# Reshaping a minibinder against a DUF3846 protein

The binder covers a largely hydrophobic patch of strands and adjoining loops on a DUF3846 domain-containing protein from Domibacillus. All structures and effects on binding here are computed predictions, not measurements.

Target sequence: MSVFTSQMRIYTVNFNTEKMMYEAEILEIPIESGAHQSNALNEILECDGVDIVDYSEDIALIVDDQGKFKPGNPVFEIVVEDGYKLELYGKIVFARNVYNEDSVDLAGLSLEEIEKLRNSLHINLIGILK

Starting binder, 70 residues: LLRRFETTAAGVREELDEAAEENEDNPDDEVRLQYDINTRRLTITYPARGRKIIFTPVGEDRFIAEEYEL

This is the structural model for those sequences.
Amino acid sequence: MSVFTSQMRIYTVNFNTEKMMYEAEILEIPIESGAHQSNALNEILECDGVDIVDYSEDIALIVDDQGKFKPGNPVFEIVVEDGYKLELYGKIVFARNVYNEDSVDLAGLSLEEIEKLRNSLHINLIGILK
Amino acid sequence: LLRRFETTAAGVREELDEAAEENEDNPDDEVRLQYDINTRRLTITYPARGRKIIFTPVGEDRFIAEEYEL
């Protein structure tokens, strides 16, 4: 039996409406079970359930699945790696897609991957949800 | 450059509230909100007024506001 879980490194992006400033963080969180639906992601996103979409084949975007209904959330426009635009609501978590036989799971990002992402990411704040 | 002044996060929030009211009053000339992640500048563009205002953080709860004519 394992007495502790593996850690995964994630990158997060948010807009703090009290400070009126962009916030980006690198966090290490535990991986427990059902990685894309873990309790740690719900705590980071302050939500009861998440929605997962692809930034690229290798990188997932994780957001509150009810974020578009929560007044005060930032509204982001993000250009994914293949060039189309997504509208996302609230804090955004980035993690790695891992493809297994019967599932796609989430895993941590390396510091090199985060640096590449930070330098190439096209994200814009387009509003604050009313 | 029409004006330059210092403000706080509360002042920036008041401008966002004004932008929201402007959008309700002028739906055909939509106010645009843009945030540059690299410069940390927030730009609010008011097409109906022919103006934009740019907020730049310069310290703890301190922003420089610059208003331009379009």
């Amino acid at each position: 039996m394992s007495v502790f879980t593996s850690q995964m490194r994630i990158y997060t992006v948010n807009f703090n409406t009290e400070k009126m400033m962009y916030e980006a963080e690198i966090l290490e969180i535990p991986i427990e079970s059902g990685a894309h639906q873990s309790n740690a992601l719900n705590e980071i996103l302050e939500c009861d359930g998440v929605d997962i979409v692809d930034y690229s084949e290798d990188i997932a975007l994780i957001v509150d699945d009810q974020g578009k209904f929560k007044p005060g959330n930032p509204v982001f426009e993000i250009v994914v790696e293949d060039g189309y635009k997504l509208e996302l609501y609230g804090k955004i978590v980035f993690a790695r897609n891992v493809y297994n036989e019967d599932s796609v799971d989430l895993a941590g990002l390396s510091l090199e991957e985060i640096e590449k992402l930070r330098n190439s990411l096209h994200i814009n704040l387009i509003g604050i949800l009313k | 450059l029409l004006r330059r002044f210092e403000t706080t996060a509360a002042g920036v929030r008041e401008e966002l509230d004004e932008a929201a009211e402007e959008n309700e009053d002028n739906p055909d000339d939509e106010v645009r909100l843009q945030y540059d992640i690299n410069t940390r500048r927030l730009t609010i563009t008011y097409p109906a007024r022919g103006r934009k205002i740019i907020f730049t953080p310069v310290g703890e709860d301190r922003f420089i506001a610059e208003e331009y004519e379009l």

At the start, the binder's first helix lies against target Lys19 and Met20 and forms a salt bridge with Lys130. Its second strand and the following loop cover target Phe15, Tyr22 and Leu125 through Gly127, while later strands meet Met21. Each design is made from the best design so far and compared with it.

## 1. V12L

Binder Val12, in the first helix, touches target Met20 and becomes leucine. The variant is predicted to engage the target about as strongly as the starting design. Leu12 still meets only Met20, so the extra carbon seems to add little. Valine stays.

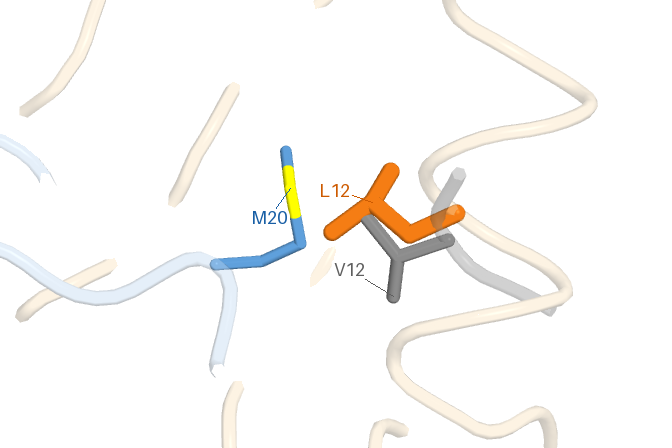
V12L beside target Met20, with the old side chain gray, the new one orange and target residues blue. Throughout, dashed lines are the polar contacts of just the one model drawn; only those that persist from model to model count as bonds in the text.

## 2. V12S

The same valine against target Met20 now becomes a small, polar serine. Predicted binding worsens. The binder cannot be placed reliably, so its contacts are unknown, but the tolerance of leucine suggests this site needs a nonpolar side chain. Valine stays.

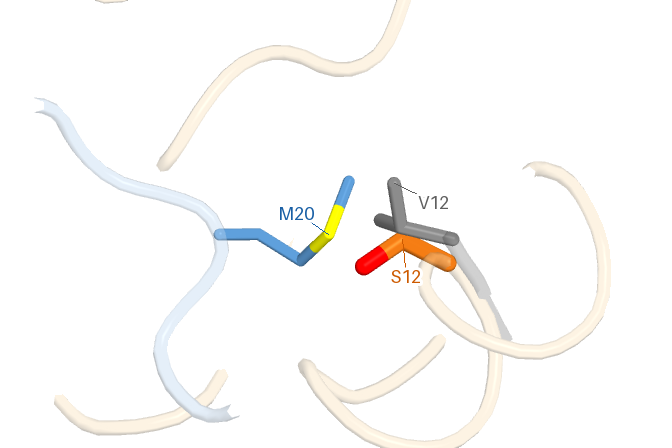
V12S beside target Met20.

## 3. L33M

Binder Leu33, in the second strand, rests against target Ile126 and Gly127. With methionine there, computed affinity stays about level. Met33 keeps only Ile126, binder Arg13 loses its hydrogen bonds to the target backbone, and binder Tyr35 leaves target Leu125. The contacts don't explain why this costs so little. Leucine is retained.

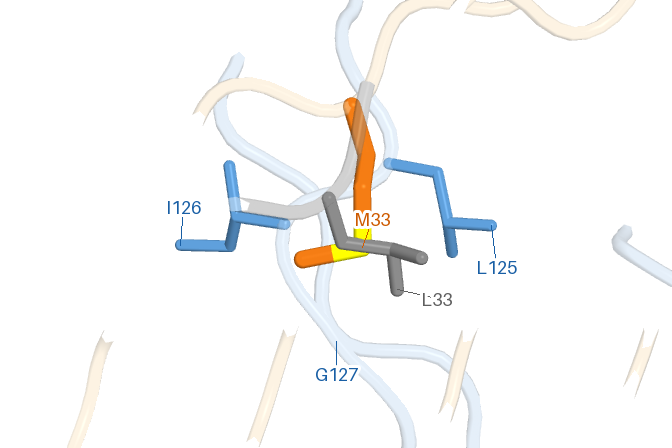
L33M with target Leu125, Ile126 and Gly127.

## 4. R40Q

Binder Arg40, in the third strand, only grazes target Met21. Following the change to glutamine, modelled affinity increases. Gln40 settles against Met21 and hydrogen-bonds to the backbone of target Tyr22. The shorter, neutral side chain probably puts its amide at a suitable distance from that backbone. R40Q is carried forward.

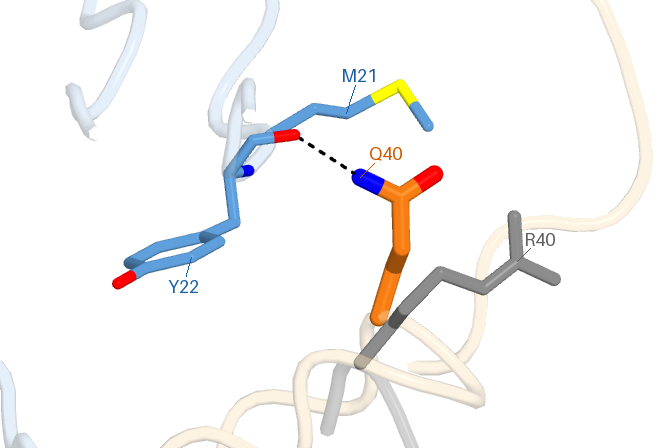
R40Q with target Met21 and Tyr22.

## 5. F63I

Binder Phe63, in the fifth strand, now contacts target Met20. Changing it to isoleucine is predicted to be highly detrimental to binding. No dependable bound arrangement emerges. The ring may support the binder's fold as well as the interface, in a way the smaller branched residue cannot. Phenylalanine stays.

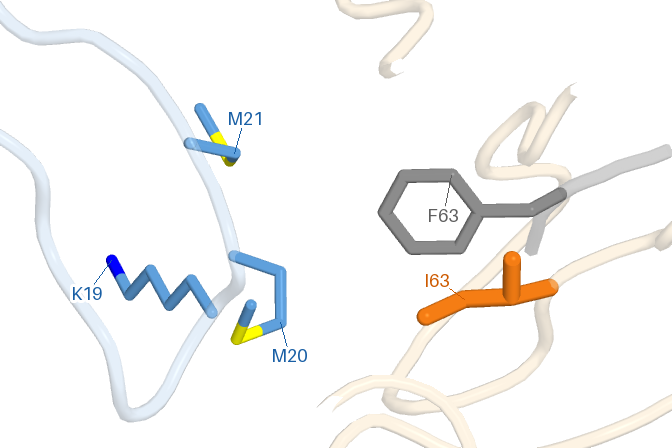
F63I with target Lys19, Met20 and Met21.

## 6. P57F

Binder Pro57, in the fourth strand, touches target Met21 and becomes phenylalanine. This variant is expected to engage the target less strongly than the best design so far. Phe57 still reaches Met21, but binder Gln40 loses its hydrogen bond to target Tyr22, perhaps because the ring crowds their shared corner. Proline stays.

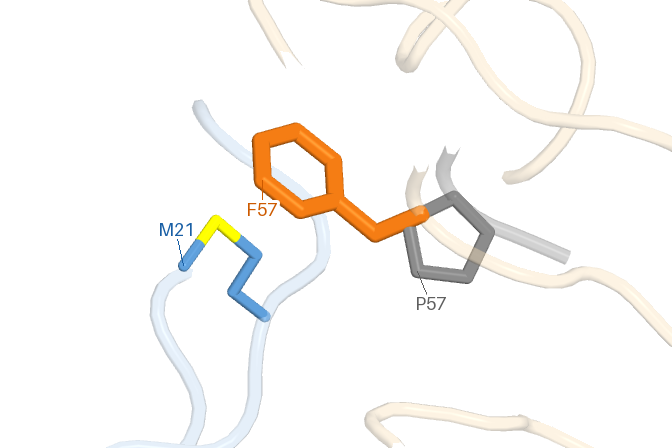
P57F beside target Met21.

## 7. R13K

Binder Arg13, in the first helix, lies against target Met20 and hydrogen-bonds to Thr17, including its backbone. With lysine, predicted binding holds. Lys13 keeps the Met20 contact without the hydrogen bonds, which suggests those bonds contribute little. The change is not kept.

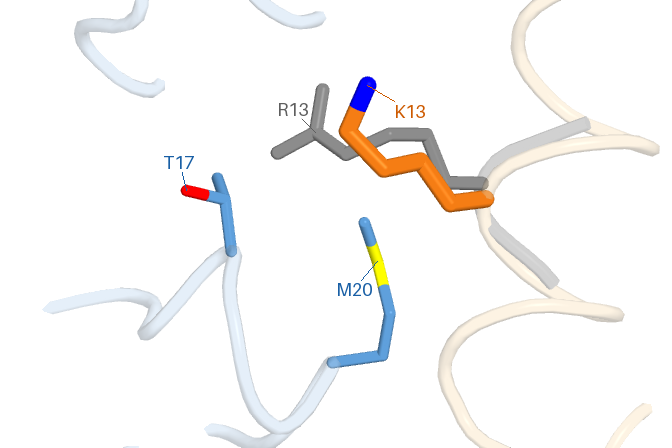
R13K with target Thr17 and Met20.

## 8. A20Q

Binder Ala20, further along the helix, just brushes target Lys130. For the glutamine variant, computed affinity rises sharply. Gln20 lies against target Gly127 and Ile128 and hydrogen-bonds to the Ile128 backbone. Binder Arg13 and Leu16 also gain contact with Ile128, and binder Glu24 nestles against Lys130, although Arg13 loses its bond to the target Thr17 backbone.

Glutamine probably spans a gap that alanine cannot, anchoring the helix to this strand. A20Q is carried forward with R40Q.

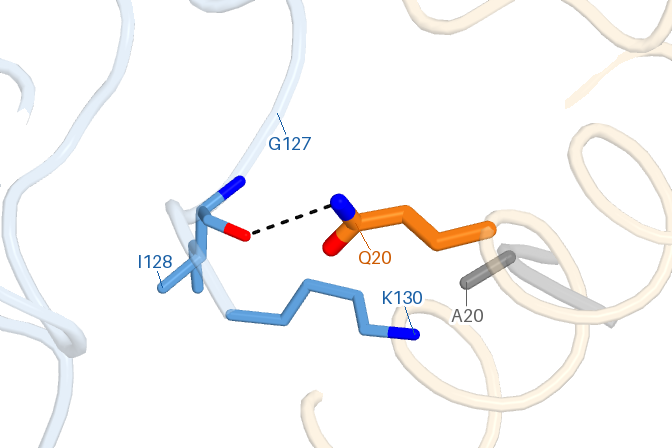
A20Q with target Gly127, Ile128 and Lys130.

## 9. R51Y

Binder Arg51, in the fourth strand, has no consistent contact with the target. Tyrosine there is predicted to be neutral for binding. It finds no lasting partner either, as expected away from the interface. Binder Glu24 loses its close fit against target Lys130 without evident cost. Arginine stays.

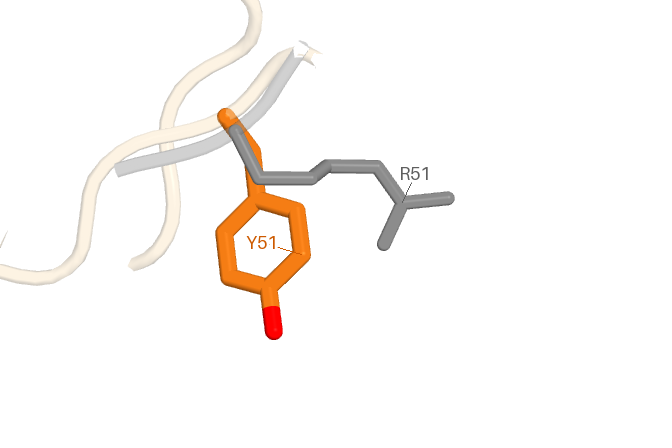
R51Y, with no target residue near enough to draw.

## 10. L16I

Binder Leu16, in the first helix, touches target Met20 and Ile128 and becomes isoleucine. The variant is modelled as engaging the target less strongly. Ile16 keeps Ile128 but loses Met20, and binder Glu24 fits less closely against target Lys130. Branching nearer the backbone probably limits its reach and suits a helix less well. The change is dropped.

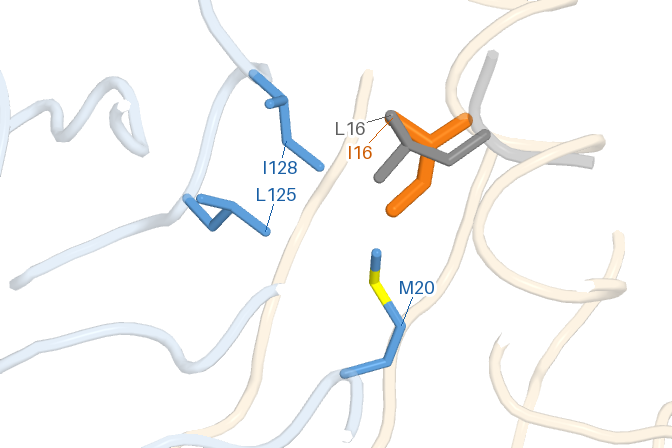
L16I with target Met20, Leu125 and Ile128.

## 11. L16F

The same leucine between target Met20 and Ile128 now becomes phenylalanine. Predicted binding improves. Phe16 keeps those partners and adds target Leu125 and Gly127, so the ring appears to fill space that leucine leaves open.

Binder Tyr35 now touches target Met20 and hydrogen-bonds to its backbone. It also trades its bond to the backbone of target Tyr22 for one from its own backbone to that residue. Binder Leu33 leaves target Ile126, and binder Glu24 loosens against target Lys130. L16F is carried forward.

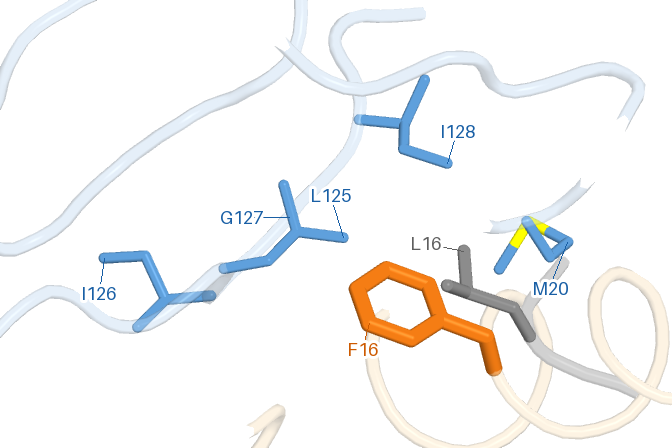
L16F with target Met20 and Leu125 through Ile128.

## 12. I37Q

Binder Ile37, in the loop after the second strand, sits among target Val13, Tyr22 and Ile123. For the glutamine variant, predicted affinity falls steeply. Gln37 touches and hydrogen-bonds to Tyr22 but loses Val13 and Ile123, and binder Tyr35 gives up its newly gained contacts. A polar amide is probably a poor match for this hydrophobic site. Isoleucine stays.

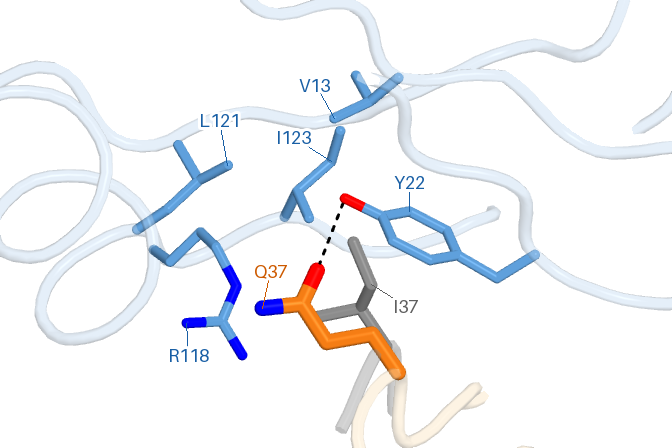
I37Q with target Val13, Tyr22, Arg118, Leu121 and Ile123.

## 13. R13K

Binder Arg13 now touches target Met20 and Ile128, and lysine is tried in this new setting. Computed affinity is maintained. Lys13 keeps only Met20, which suggests that the nonpolar stem common to both residues is enough. Arginine remains.

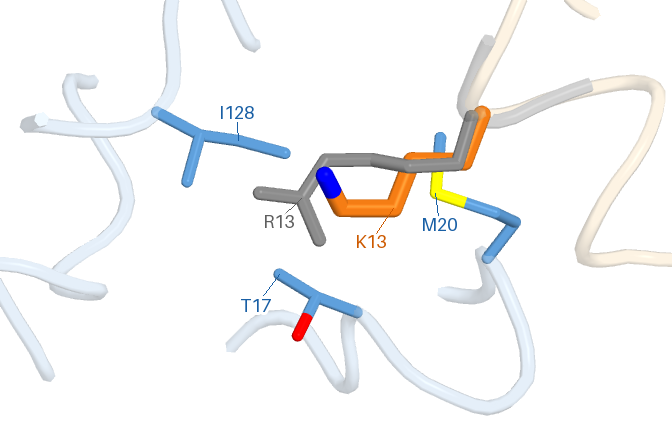
R13K with target Thr17, Met20 and Ile128.

## 14. I37F

Binder Ile37, against target Val13, Tyr22 and Ile123, becomes phenylalanine. The change is expected to be detrimental to binding. Phe37 keeps Tyr22 and Ile123 and reaches target Phe76 and Asn124, but loses Val13. Binder Tyr35 leaves target Met20 and reverts to its earlier bond with Tyr22. The ring may fit the site poorly and displace its neighbour. Isoleucine stays.

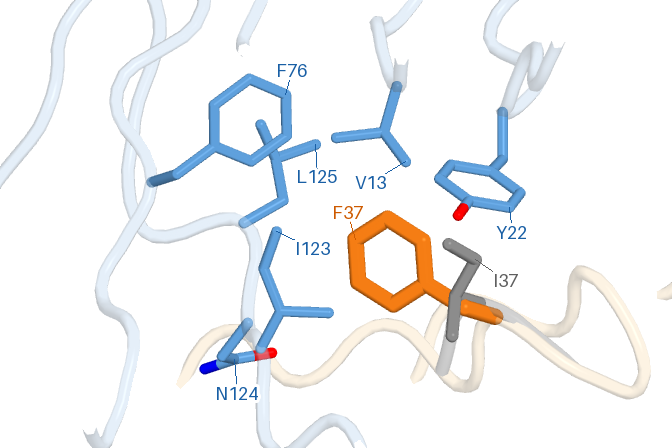
I37F with target Val13, Tyr22, Phe76 and Ile123 through Leu125.

## 15. E21D

Binder Glu21, in the first helix, makes only glancing contact with target Lys130 and is shortened to aspartate. The variant is predicted to engage the target less strongly. Asp21 forms a salt bridge with Lys130, but binder Tyr35 loses target Met20 and its backbone bond to Tyr22. A peripheral charge pair may not repay those losses, and aspartate favors helices less. Glutamate stays.

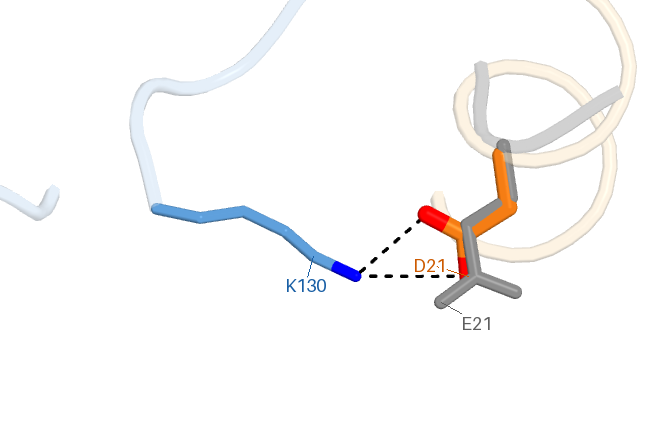
E21D beside target Lys130.

## 16. Q20A

Binder Gln20, which touches target Gly127 and bonds to the Ile128 backbone, returns to alanine. Modelled binding worsens greatly. Ala20 makes no lasting contact, binder Leu33 loses its backbone bond to target Asn124, and binder Tyr35 loses its fit against target Met20 and its backbone bond to Tyr22. Glutamine seems to steady the wider interface, and it stays.

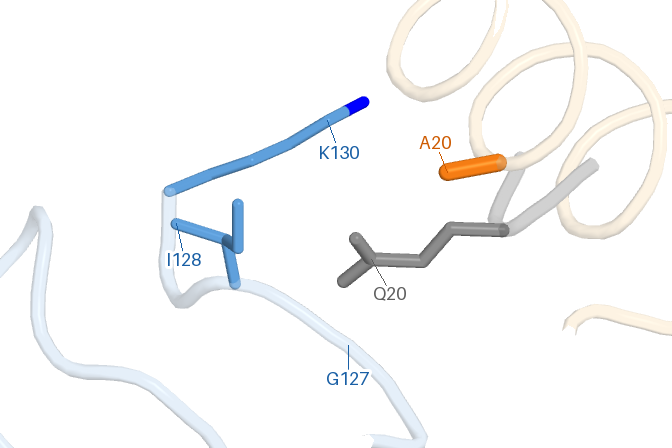
Q20A with target Gly127, Ile128 and Lys130.

## 17. F16P

Binder Phe16 contacts target Met20, Leu125, Gly127 and Ile128. For the proline variant, computed affinity falls a long way, and the complex cannot be modelled with confidence. Proline removes the aromatic surface and lacks the backbone NH a helix relies on, so it probably harms both fit and fold. Phenylalanine stays.

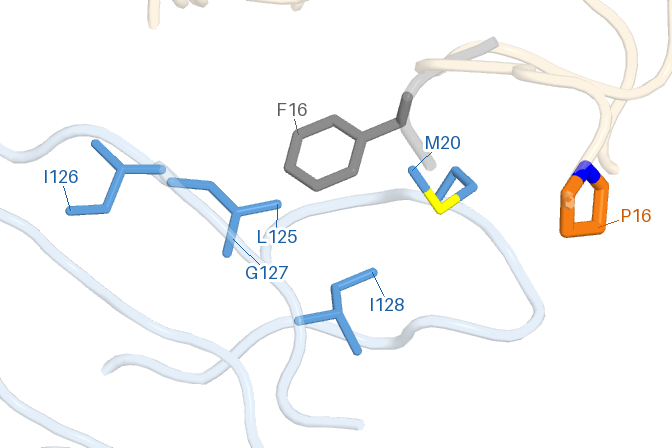
F16P laid onto the earlier design's pose, with target Met20 and Leu125 through Ile128.

## 18. I37M

Binder Ile37, among target Val13, Tyr22 and Ile123, becomes methionine. Predicted affinity decreases. Met37 keeps Tyr22 and Ile123 but misses Val13, while binder Tyr35 loses target Leu125 and its backbone bond to Tyr22. Every replacement here loses Val13, suggesting that isoleucine's shape matters along with its hydrophobicity. Isoleucine stays.

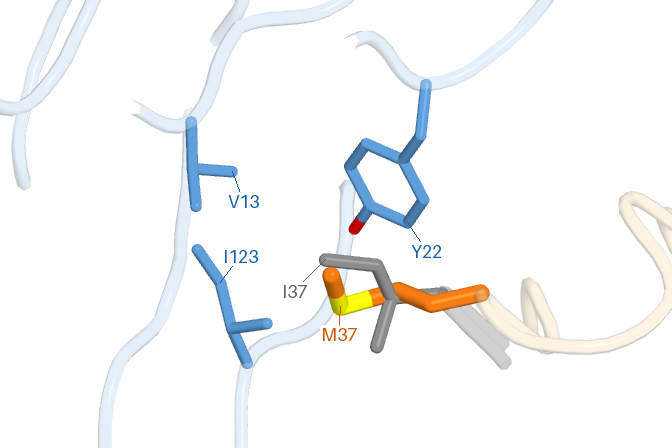
I37M with target Val13, Tyr22 and Ile123.

## What this target wants

The best overall is design 11, combining L16F, A20Q and R40Q. It is predicted to bind far better than the start, with a confidently modelled interface.

Final binder: LLRRFETTAAGVREEFDEAQEENEDNPDDEVRLQYDINTQRLTITYPARGRKIIFTPVGEDRFIAEEYEL

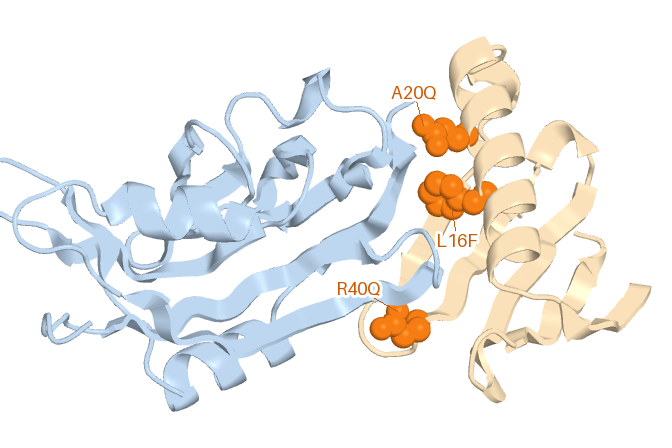
The final complex, with the target pale blue, the binder pale orange and the changed side chains as orange spheres.

The predictions favor well-fitted hydrophobic side chains flanked by hydrogen bonds to the target's backbone. On the binder, that means an aromatic ring at position 16 spanning target Met20 and the Leu125 to Ile128 strand, and isoleucine at 37 against target Val13, Tyr22 and Ile123. Glutamines at binder positions 20 and 40 reach the backbones of target Ile128 and Tyr22, respectively. Binder Tyr35 also looks central, since several poorer designs disturb it, though it is never changed itself.

Around these, the predictions favor valine or leucine at binder position 12, proline at 57 and phenylalanine at 63, although the last is not among the final contacts. Positions 13, 33 and 51 tolerate the replacements tried.

They argue against polar residues at binder positions 12 and 37, larger hydrophobic ones at 37 and 57, isoleucine or proline at 16, alanine at 20 and aspartate at 21. A new hydrogen bond or salt bridge appears to be a poor trade when it unsettles the hydrophobic centre.